# Varying a minibinder against Riddle 2

The target is Riddle 2, from Anura, or possibly one domain of it: MEFWNKYSWTNLLVLALIFVTVDRIQSDDSMCPQDMVYGCKRICYSNCDNLNSTSEGCIEICKLGCDCKEGFVFQSKNSNTCVRPSSCKVSCPENMTFKPCNRFYRKTCSNRNTIMVPSEVCMPRCVCNDGYILSDARRCIKVNQCP

The starting design is a 94-residue minibinder: NLFKKVWKKLSKKQRKAVLMILREMIKAIEKFANDPKMEEDVLKAKLFKLLRALYKVLAPSGDPEKAAKVVQKIAKAVYKYVQYVKRRRRRRQQ

Predicted starting complex, target first:
Amino acid sequence: MEFWNKYSWTNLLVLALIFVTVDRIQSDDSMCPQDMVYGCKRICYSNCDNLNSTSEGCIEICKLGCDCKEGFVFQSKNSNTCVRPSSCKVSCPENMTFKPCNRFYRKTCSNRNTIMVPSEVCMPRCVCNDGYILSDARRCIKVNQCP
Amino acid sequence: NLFKKVWKKLSKKQRKAVLMILREMIKAIEKFANDPKMEEDVLKAKLFKLLRALYKVLAPSGDPEKAAKVVQKIAKAVYKYVQYVKRRRRRRQQ
């Protein structure tokens, strides 16, 4: 009886929370175009026009629909054409450069002395130029201007 | 319960994949909770990748409509958990 061991309570808790809080979802058998996948559509960093954002206000909510396959974004806000981020013409904010594949967490004044480990996720995003660091206001400032 | 119906149609390999994906979502959120250098948009990108993977595992069970419904419900639950963690993370910085 006791030797039947303990199941992972973490896994049971996760599954229970998911079951209790899950609402019904819209069912759709329609197929996406070949370069897209049905499922959760990105809202943040989803197209060439929003890759330059530094805003923290964007909220990812799973809205079902067709989205570009991994490694691609829409060409523009209202486009259904999928392109590689390297083909986007991205205007980054002051003191930033667009990287189609950034694997490092962005350095901030608060984490400037932390050893940076590469992320397994390759993100198209603007990063601060050399000698600059991301402030709490999400602007790139010179490192010597950190509080 | 719709998730239970979809779950019953999965193979053992598919069930293992689902549990692994769910565990990876929780691990990513807990890393975000405990690592002040981890950005929210990095977490969102990882969670989105995992939600897409979940759909890919569930859809071949022969009912892509039900698979999509399950993924949306899981995404809503995961988002609620992220909001809780964000509030806890802010308190720890004070």

All structures and outcomes here come from computed predictions, not from measured binding.

## Helices 3 and 4

Given D41G, predicted binding drops relative to the starting design, which serves as the reference. In binder helix 3, Asp41 forms a hydrogen bond with target Tyr45 and a salt bridge with target Arg106. Glycine can make neither and tends to destabilize helices, which may explain why the variant has no reliable binding pose.

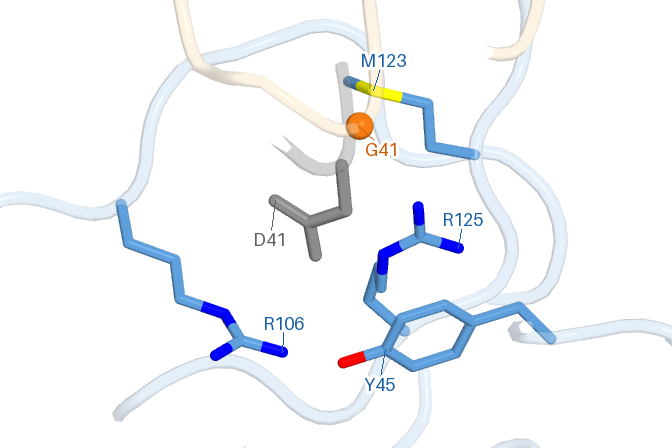
D41G near target Tyr45 and Arg106, with the old side chain in gray, the new in orange and target residues in blue. Each close-up shows one of several predicted models, with close polar atoms joined by dashes; the text follows the consensus of the predictions, so the two can differ.

Next is A75M, in helix 4. The predicted verdict is neutral, so the reference stays. Ala75 only grazes target Cys62, while the longer methionine rests against it. As the pose shifts, binder Ala45 and Leu47 gain contact with target Val121 and Ile61, respectively, but binder Val42 loses target Met123. These changes may offset one another.

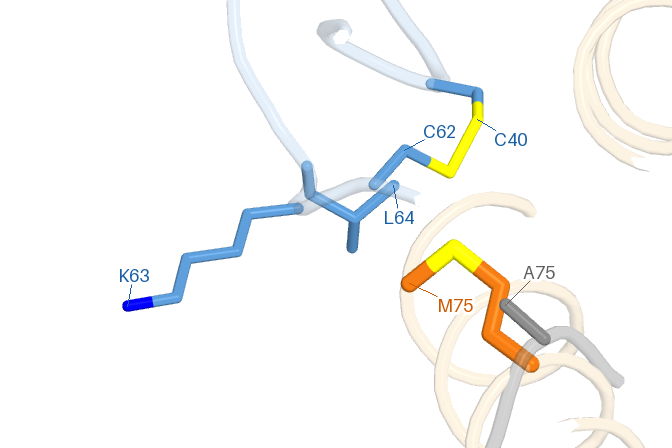
A75M beside target Cys62 and Leu64.

## Position 52 and the target's Asp67

The R52K variant is predicted to be a worse binder than the reference. Arg52, in helix 3, forms a salt bridge with target Asp67 and a hydrogen bond to the backbone of target Cys68, despite lying near the positive target Arg42. Lysine keeps the charge, yet the variant cannot be placed with confidence. Arginine's reach and broad, hydrogen-bonding guanidinium group probably matter.

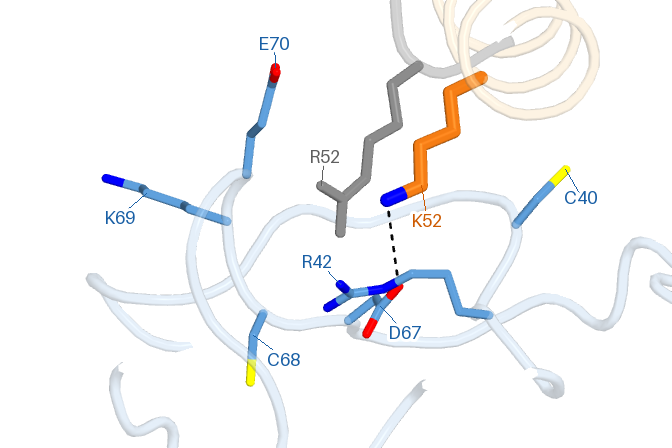
R52K among target Arg42, Asp67 and Cys68.

Introducing R52H decreases predicted affinity and leaves the pose uncertain. Histidine is shorter than arginine and mostly uncharged, so it seems poorly suited to bridging target Asp67 and the Cys68 backbone.

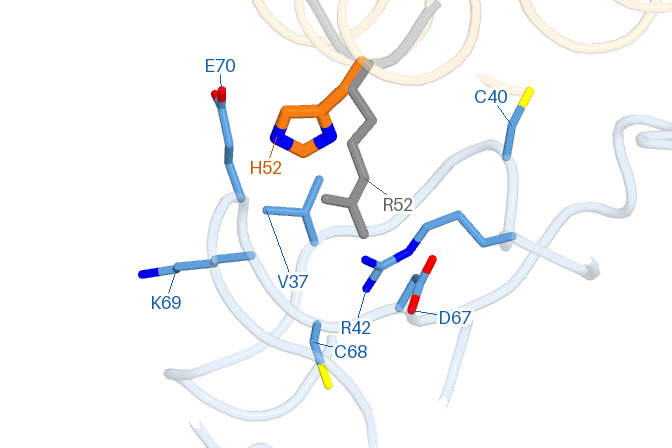
R52H, overlaid on the reference pose, near target Arg42, Asp67 and Cys68.

Here is what R52Y, E65Q, K66N and K76R do together: they lower predicted affinity. No dependable pose emerges. The three helix 4 positions have no persistent target contact in the reference, whereas tyrosine at 52 cannot form the salt bridge to target Asp67. That fits the other Arg52 variants, though this combination does not isolate a cause.

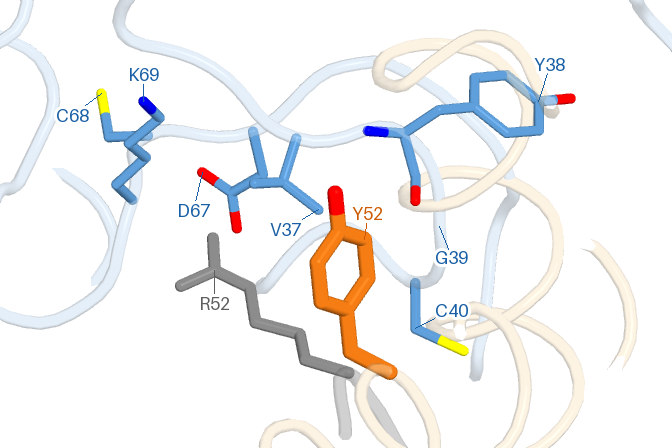
R52Y, overlaid on the reference pose, near target Cys40, Asp67 and Cys68.

## The loop before helix 3, and helix 4

With E39A, predicted binding drops. Glu39, in the binder loop before helix 3, lies against target Arg106 and forms salt bridges with it and with target Arg125. Alanine offers no negative charge to this basic patch, a plausible reason why the docking becomes uncertain.

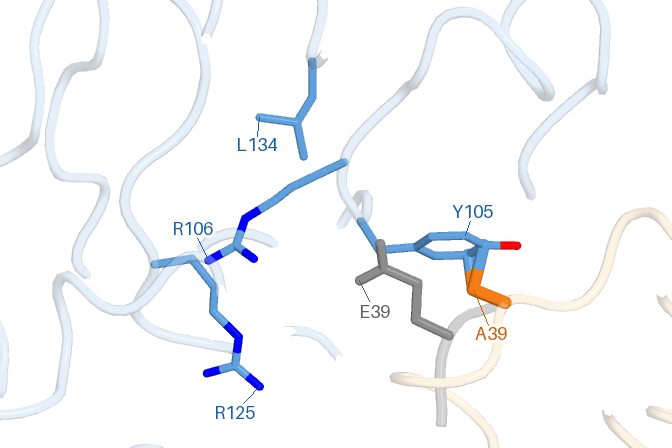
E39A near target Tyr105, Arg106 and Arg125.

For K69H, the predicted verdict is a loss, with no trustworthy pose. Lys69, in helix 4, has no lasting contact with the target, so the contacts do not explain the result.

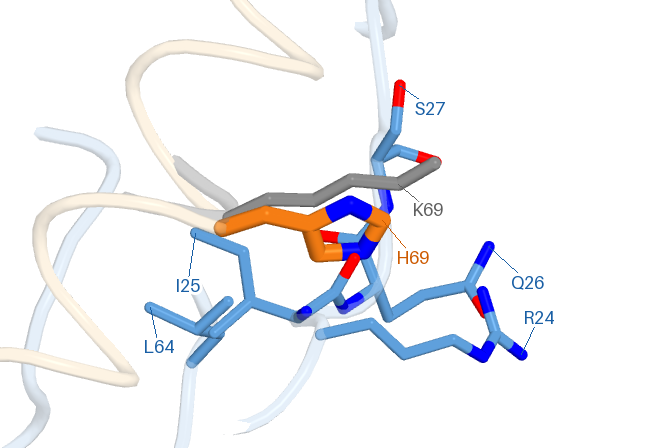
K69H, overlaid on the reference pose, near target Ile25, Gln26 and Leu64.

The E65A variant is expected to bind worse than the reference. Glu65, also in helix 4, holds no target residue consistently, yet removing its charge leaves the complex ill-defined. No lost contact accounts for this.

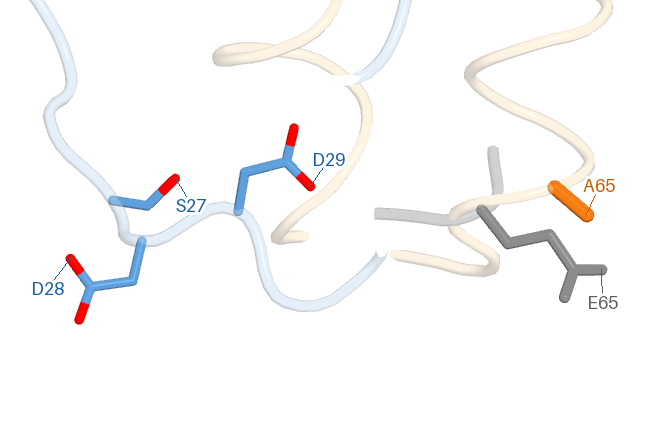
E65A near target Ser27, Asp28 and Asp29.

Introducing K66M decreases computed affinity. This helix 4 substitution replaces a charged side chain with a nonpolar one at a position that does not engage the target. The pose becomes unreliable for reasons the contacts do not reveal.

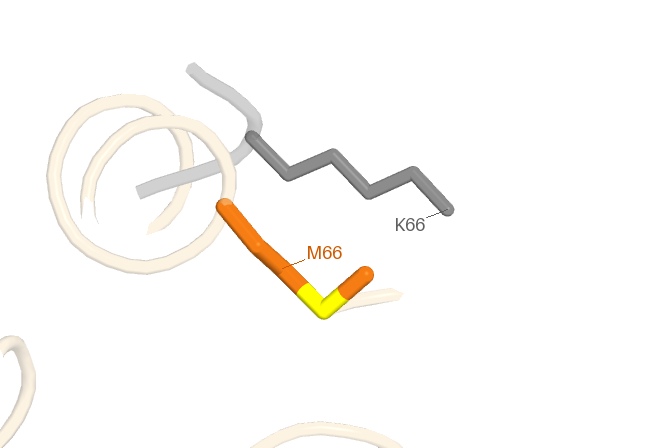
K66M, with no target residue close enough to be drawn.

## Phe48 and the surrounding helices

Here is what F48E does: it lowers predicted affinity. In helix 3, the ring of Phe48 lies against target Cys40, Lys41 and Arg42. Glutamate might seem a match for the two basic residues, but the variant finds no convincing pose. The site probably depends more on nonpolar packing than on charge pairing.

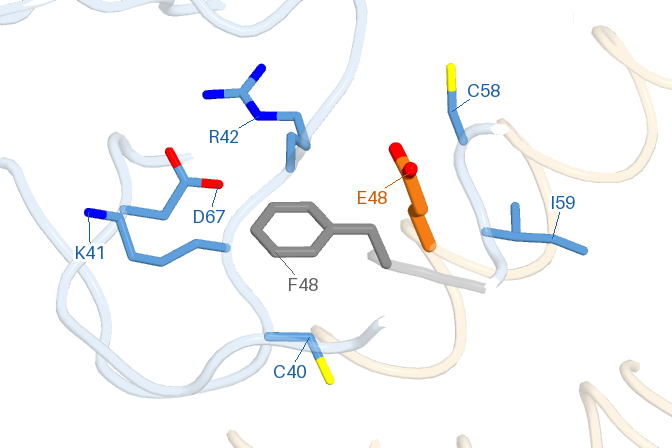
F48E beside target Cys40, Lys41 and Arg42.

Given E39Q, A45S, F48Y and A68V together, predicted binding drops, and the pose is unresolved. Glutamine removes the charge that Glu39 offers target Arg106 and Arg125. Serine and tyrosine add hydroxyls where Ala45 meets target Met123 and Phe48 meets target Cys40 to Arg42. Valine adds bulk where Ala68 touches target Leu64. Any of these could contribute.

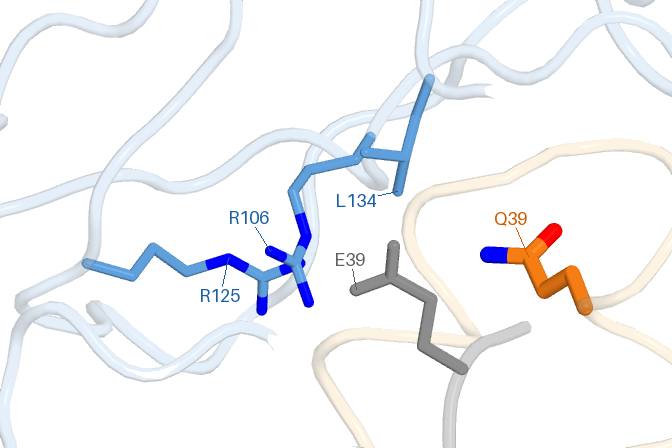
E39Q, overlaid on the reference pose, near target Arg106 and Arg125.

For A77T, the predicted verdict is a loss. Ala77, in helix 4, has no regular target partner, so contacts do not explain the variant's doubtful placement. Threonine suits helices less well than alanine, which might affect the binder's own fold.

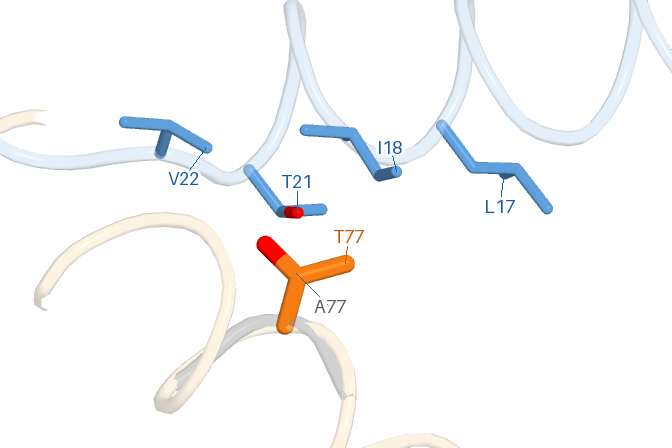
A77T, overlaid on the reference pose, near target Ile18, Thr21 and Val22.

## Around the target's Tyr105

The variant combining K37E, E39R, V42I and A75F is predicted to bind worse than the reference, and it lacks a credible pose. The substitutions reverse the charge of Lys37, beside target Tyr105 and Thr114, and enlarge Val42 and Ala75, near target Tyr105 and Cys62, respectively. E39R also puts a positive charge where glutamate pairs with target Arg106 and Arg125. Repulsion there is plausible but cannot be separated from the other effects.

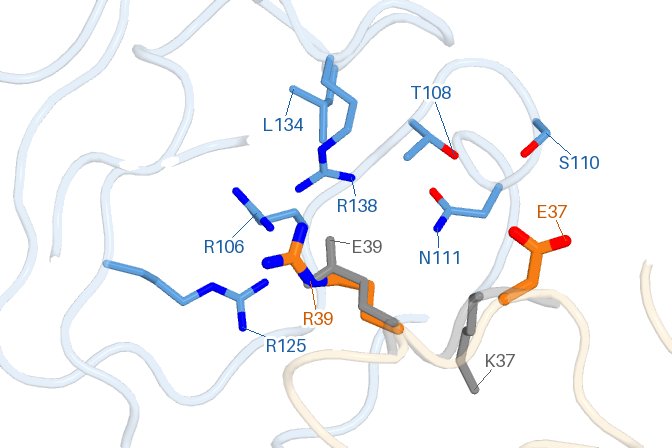
E39R and K37E, overlaid on the reference pose, near target Arg106, Asn111 and Arg125.

Introducing K37N increases predicted affinity, and this variant becomes the reference. In the binder loop, Lys37 touches target Tyr105 and Thr114. Asparagine keeps the Tyr105 contact and trades Thr114 for target Asn111, with which it forms a hydrogen bond. A short, neutral amide seems to suit this target loop. The pose also shifts, bringing binder Met20 against target Leu13 and drawing binder Tyr55 away from target Tyr38.

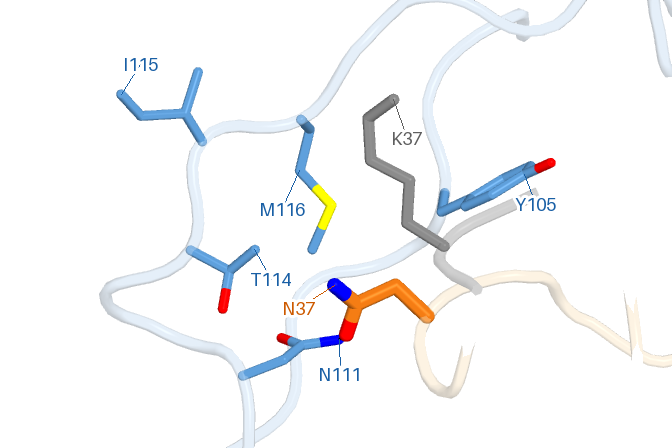
K37N among target Tyr105, Asn111 and Thr114.

Here is what V42Y does on top of K37N: it raises predicted affinity, so it is carried forward too. In the reference, Val42 of helix 3 touches target Tyr105 and Val121. Tyrosine lies against target Asn102, Arg103, Tyr105, Ser119, Met123 and Arg125, and forms hydrogen bonds with Arg125 and with both the side chain and backbone of Asn102. A large ring with a polar tip appears to fill this partly polar site better.

The pose moves again. Binder Asp41 switches its salt bridge from target Arg106 to Arg125, and binder Ala45 meets target Met123. Binder Tyr55 leaves target Cys40 to regain Tyr38, while binder Met20 loses target Leu13.

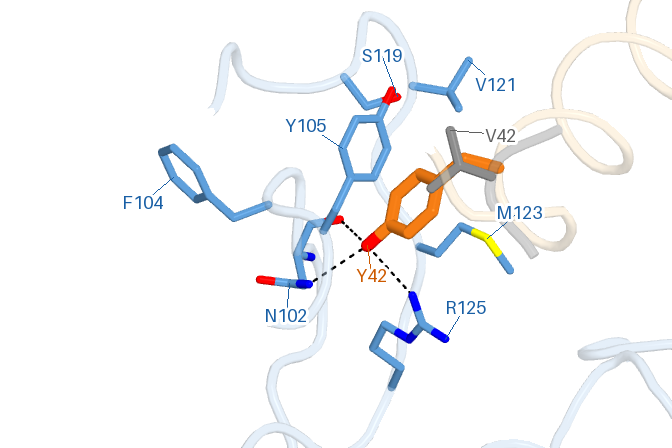
V42Y among target Asn102, Tyr105, Met123 and Arg125.

## The target's helical face, strands and loops

Given K31E, K46L, Y55F and A75Q together, predicted binding rises, and the reference takes on all four. In helix 2, Lys31 has no stable target contact, whereas glutamate forms a hydrogen bond with target Asn11, albeit near the like-charged target Glu120. In helix 3, Leu46 gives up lysine's salt bridge to Glu120 for nonpolar contact with target Leu15 and Val121. Phe55, lacking tyrosine's hydroxyl, extends its contact from target Tyr38 to Gly39, Cys40 and Leu64. In helix 4, Gln75 exchanges alanine's contact with target Cys62 for a hydrogen bond to the backbone of target Glu60.

In the shifted pose, binder Ile21, Glu24 and Lys49 meet target Ile18, Val14 and Phe19, respectively, while binder Arg52 packs less closely with target Asp67. Broader nonpolar contact may underlie the gain, but no single substitution can be credited.

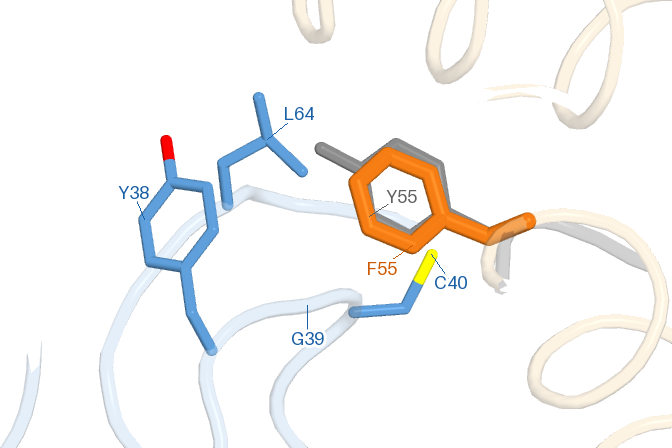
Y55F beside target Tyr38, Gly39, Cys40 and Leu64, with the earlier binder overlaid on the new pose.

For M38E, the predicted verdict is neutral, and the reference keeps Met38. Both side chains at this loop position rest against target Tyr105, and binder Tyr42 picks up a contact with target Cys122. The Tyr105 contact apparently tolerates either a nonpolar or an acidic side chain.

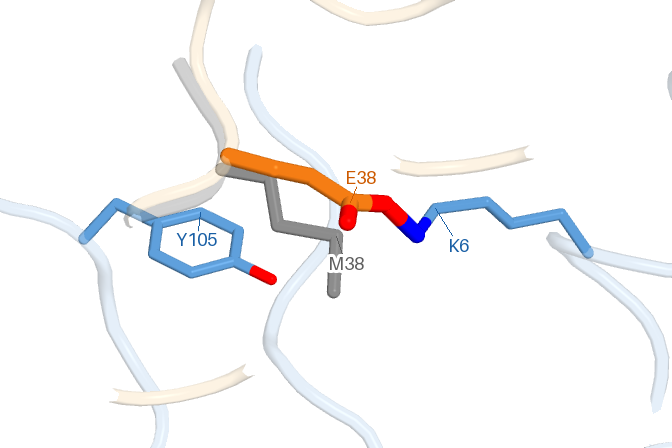
M38E near target Lys6 and Tyr105.

## What Riddle 2 wants from a binder

The best design carries K31E, K37N, V42Y, K46L, Y55F and A75Q. It has a confidently modelled interface and is predicted to bind far better than the starting design.

Its sequence is: NLFKKVWKKLSKKQRKAVLMILREMIKAIEEFANDPNMEEDYLKALLFKLLRALFKVLAPSGDPEKAAKVVQKIQKAVYKYVQYVKRRRRRRQQ

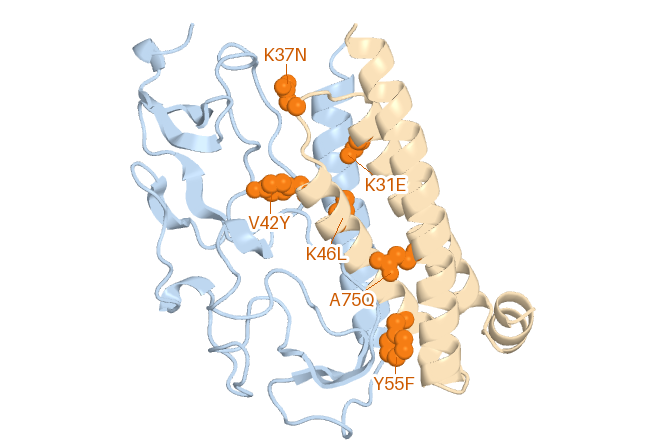
The final complex, with the target in pale blue, the binder in pale orange and side chains that differ from the start as orange spheres.

Around target Tyr105, the predictions favor a short amide at binder position 37 to pair with target Asn111, and tyrosine at 42 to reach target Asn102 and Arg125. They also favor acidic residues at 39 and 41, both of which form salt bridges with Arg125 in the final model. Position 38 accepts methionine or glutamate.

Along the target's strands, they favor phenylalanine at binder position 48, against target Cys40 to Arg42, and arginine at 52, paired with target Asp67. Nonpolar Leu46 and Phe55, with hydrogen-bonding Glu31 and Gln75, are favored as a set. The final model also shows binder Ile21, Ala53 and Val57 covering the nonpolar helical face formed by target Ile18, Phe19 and Val22.

The predictions argue against stripping the acidic side chains from positions 39 and 41, putting glutamate at 48, or replacing Arg52, even with lysine. They also suggest caution in helix 4, where single substitutions at 65, 66, 69 and 77 lower the starting design's predicted binding even though those positions make no consistent target contact in that design.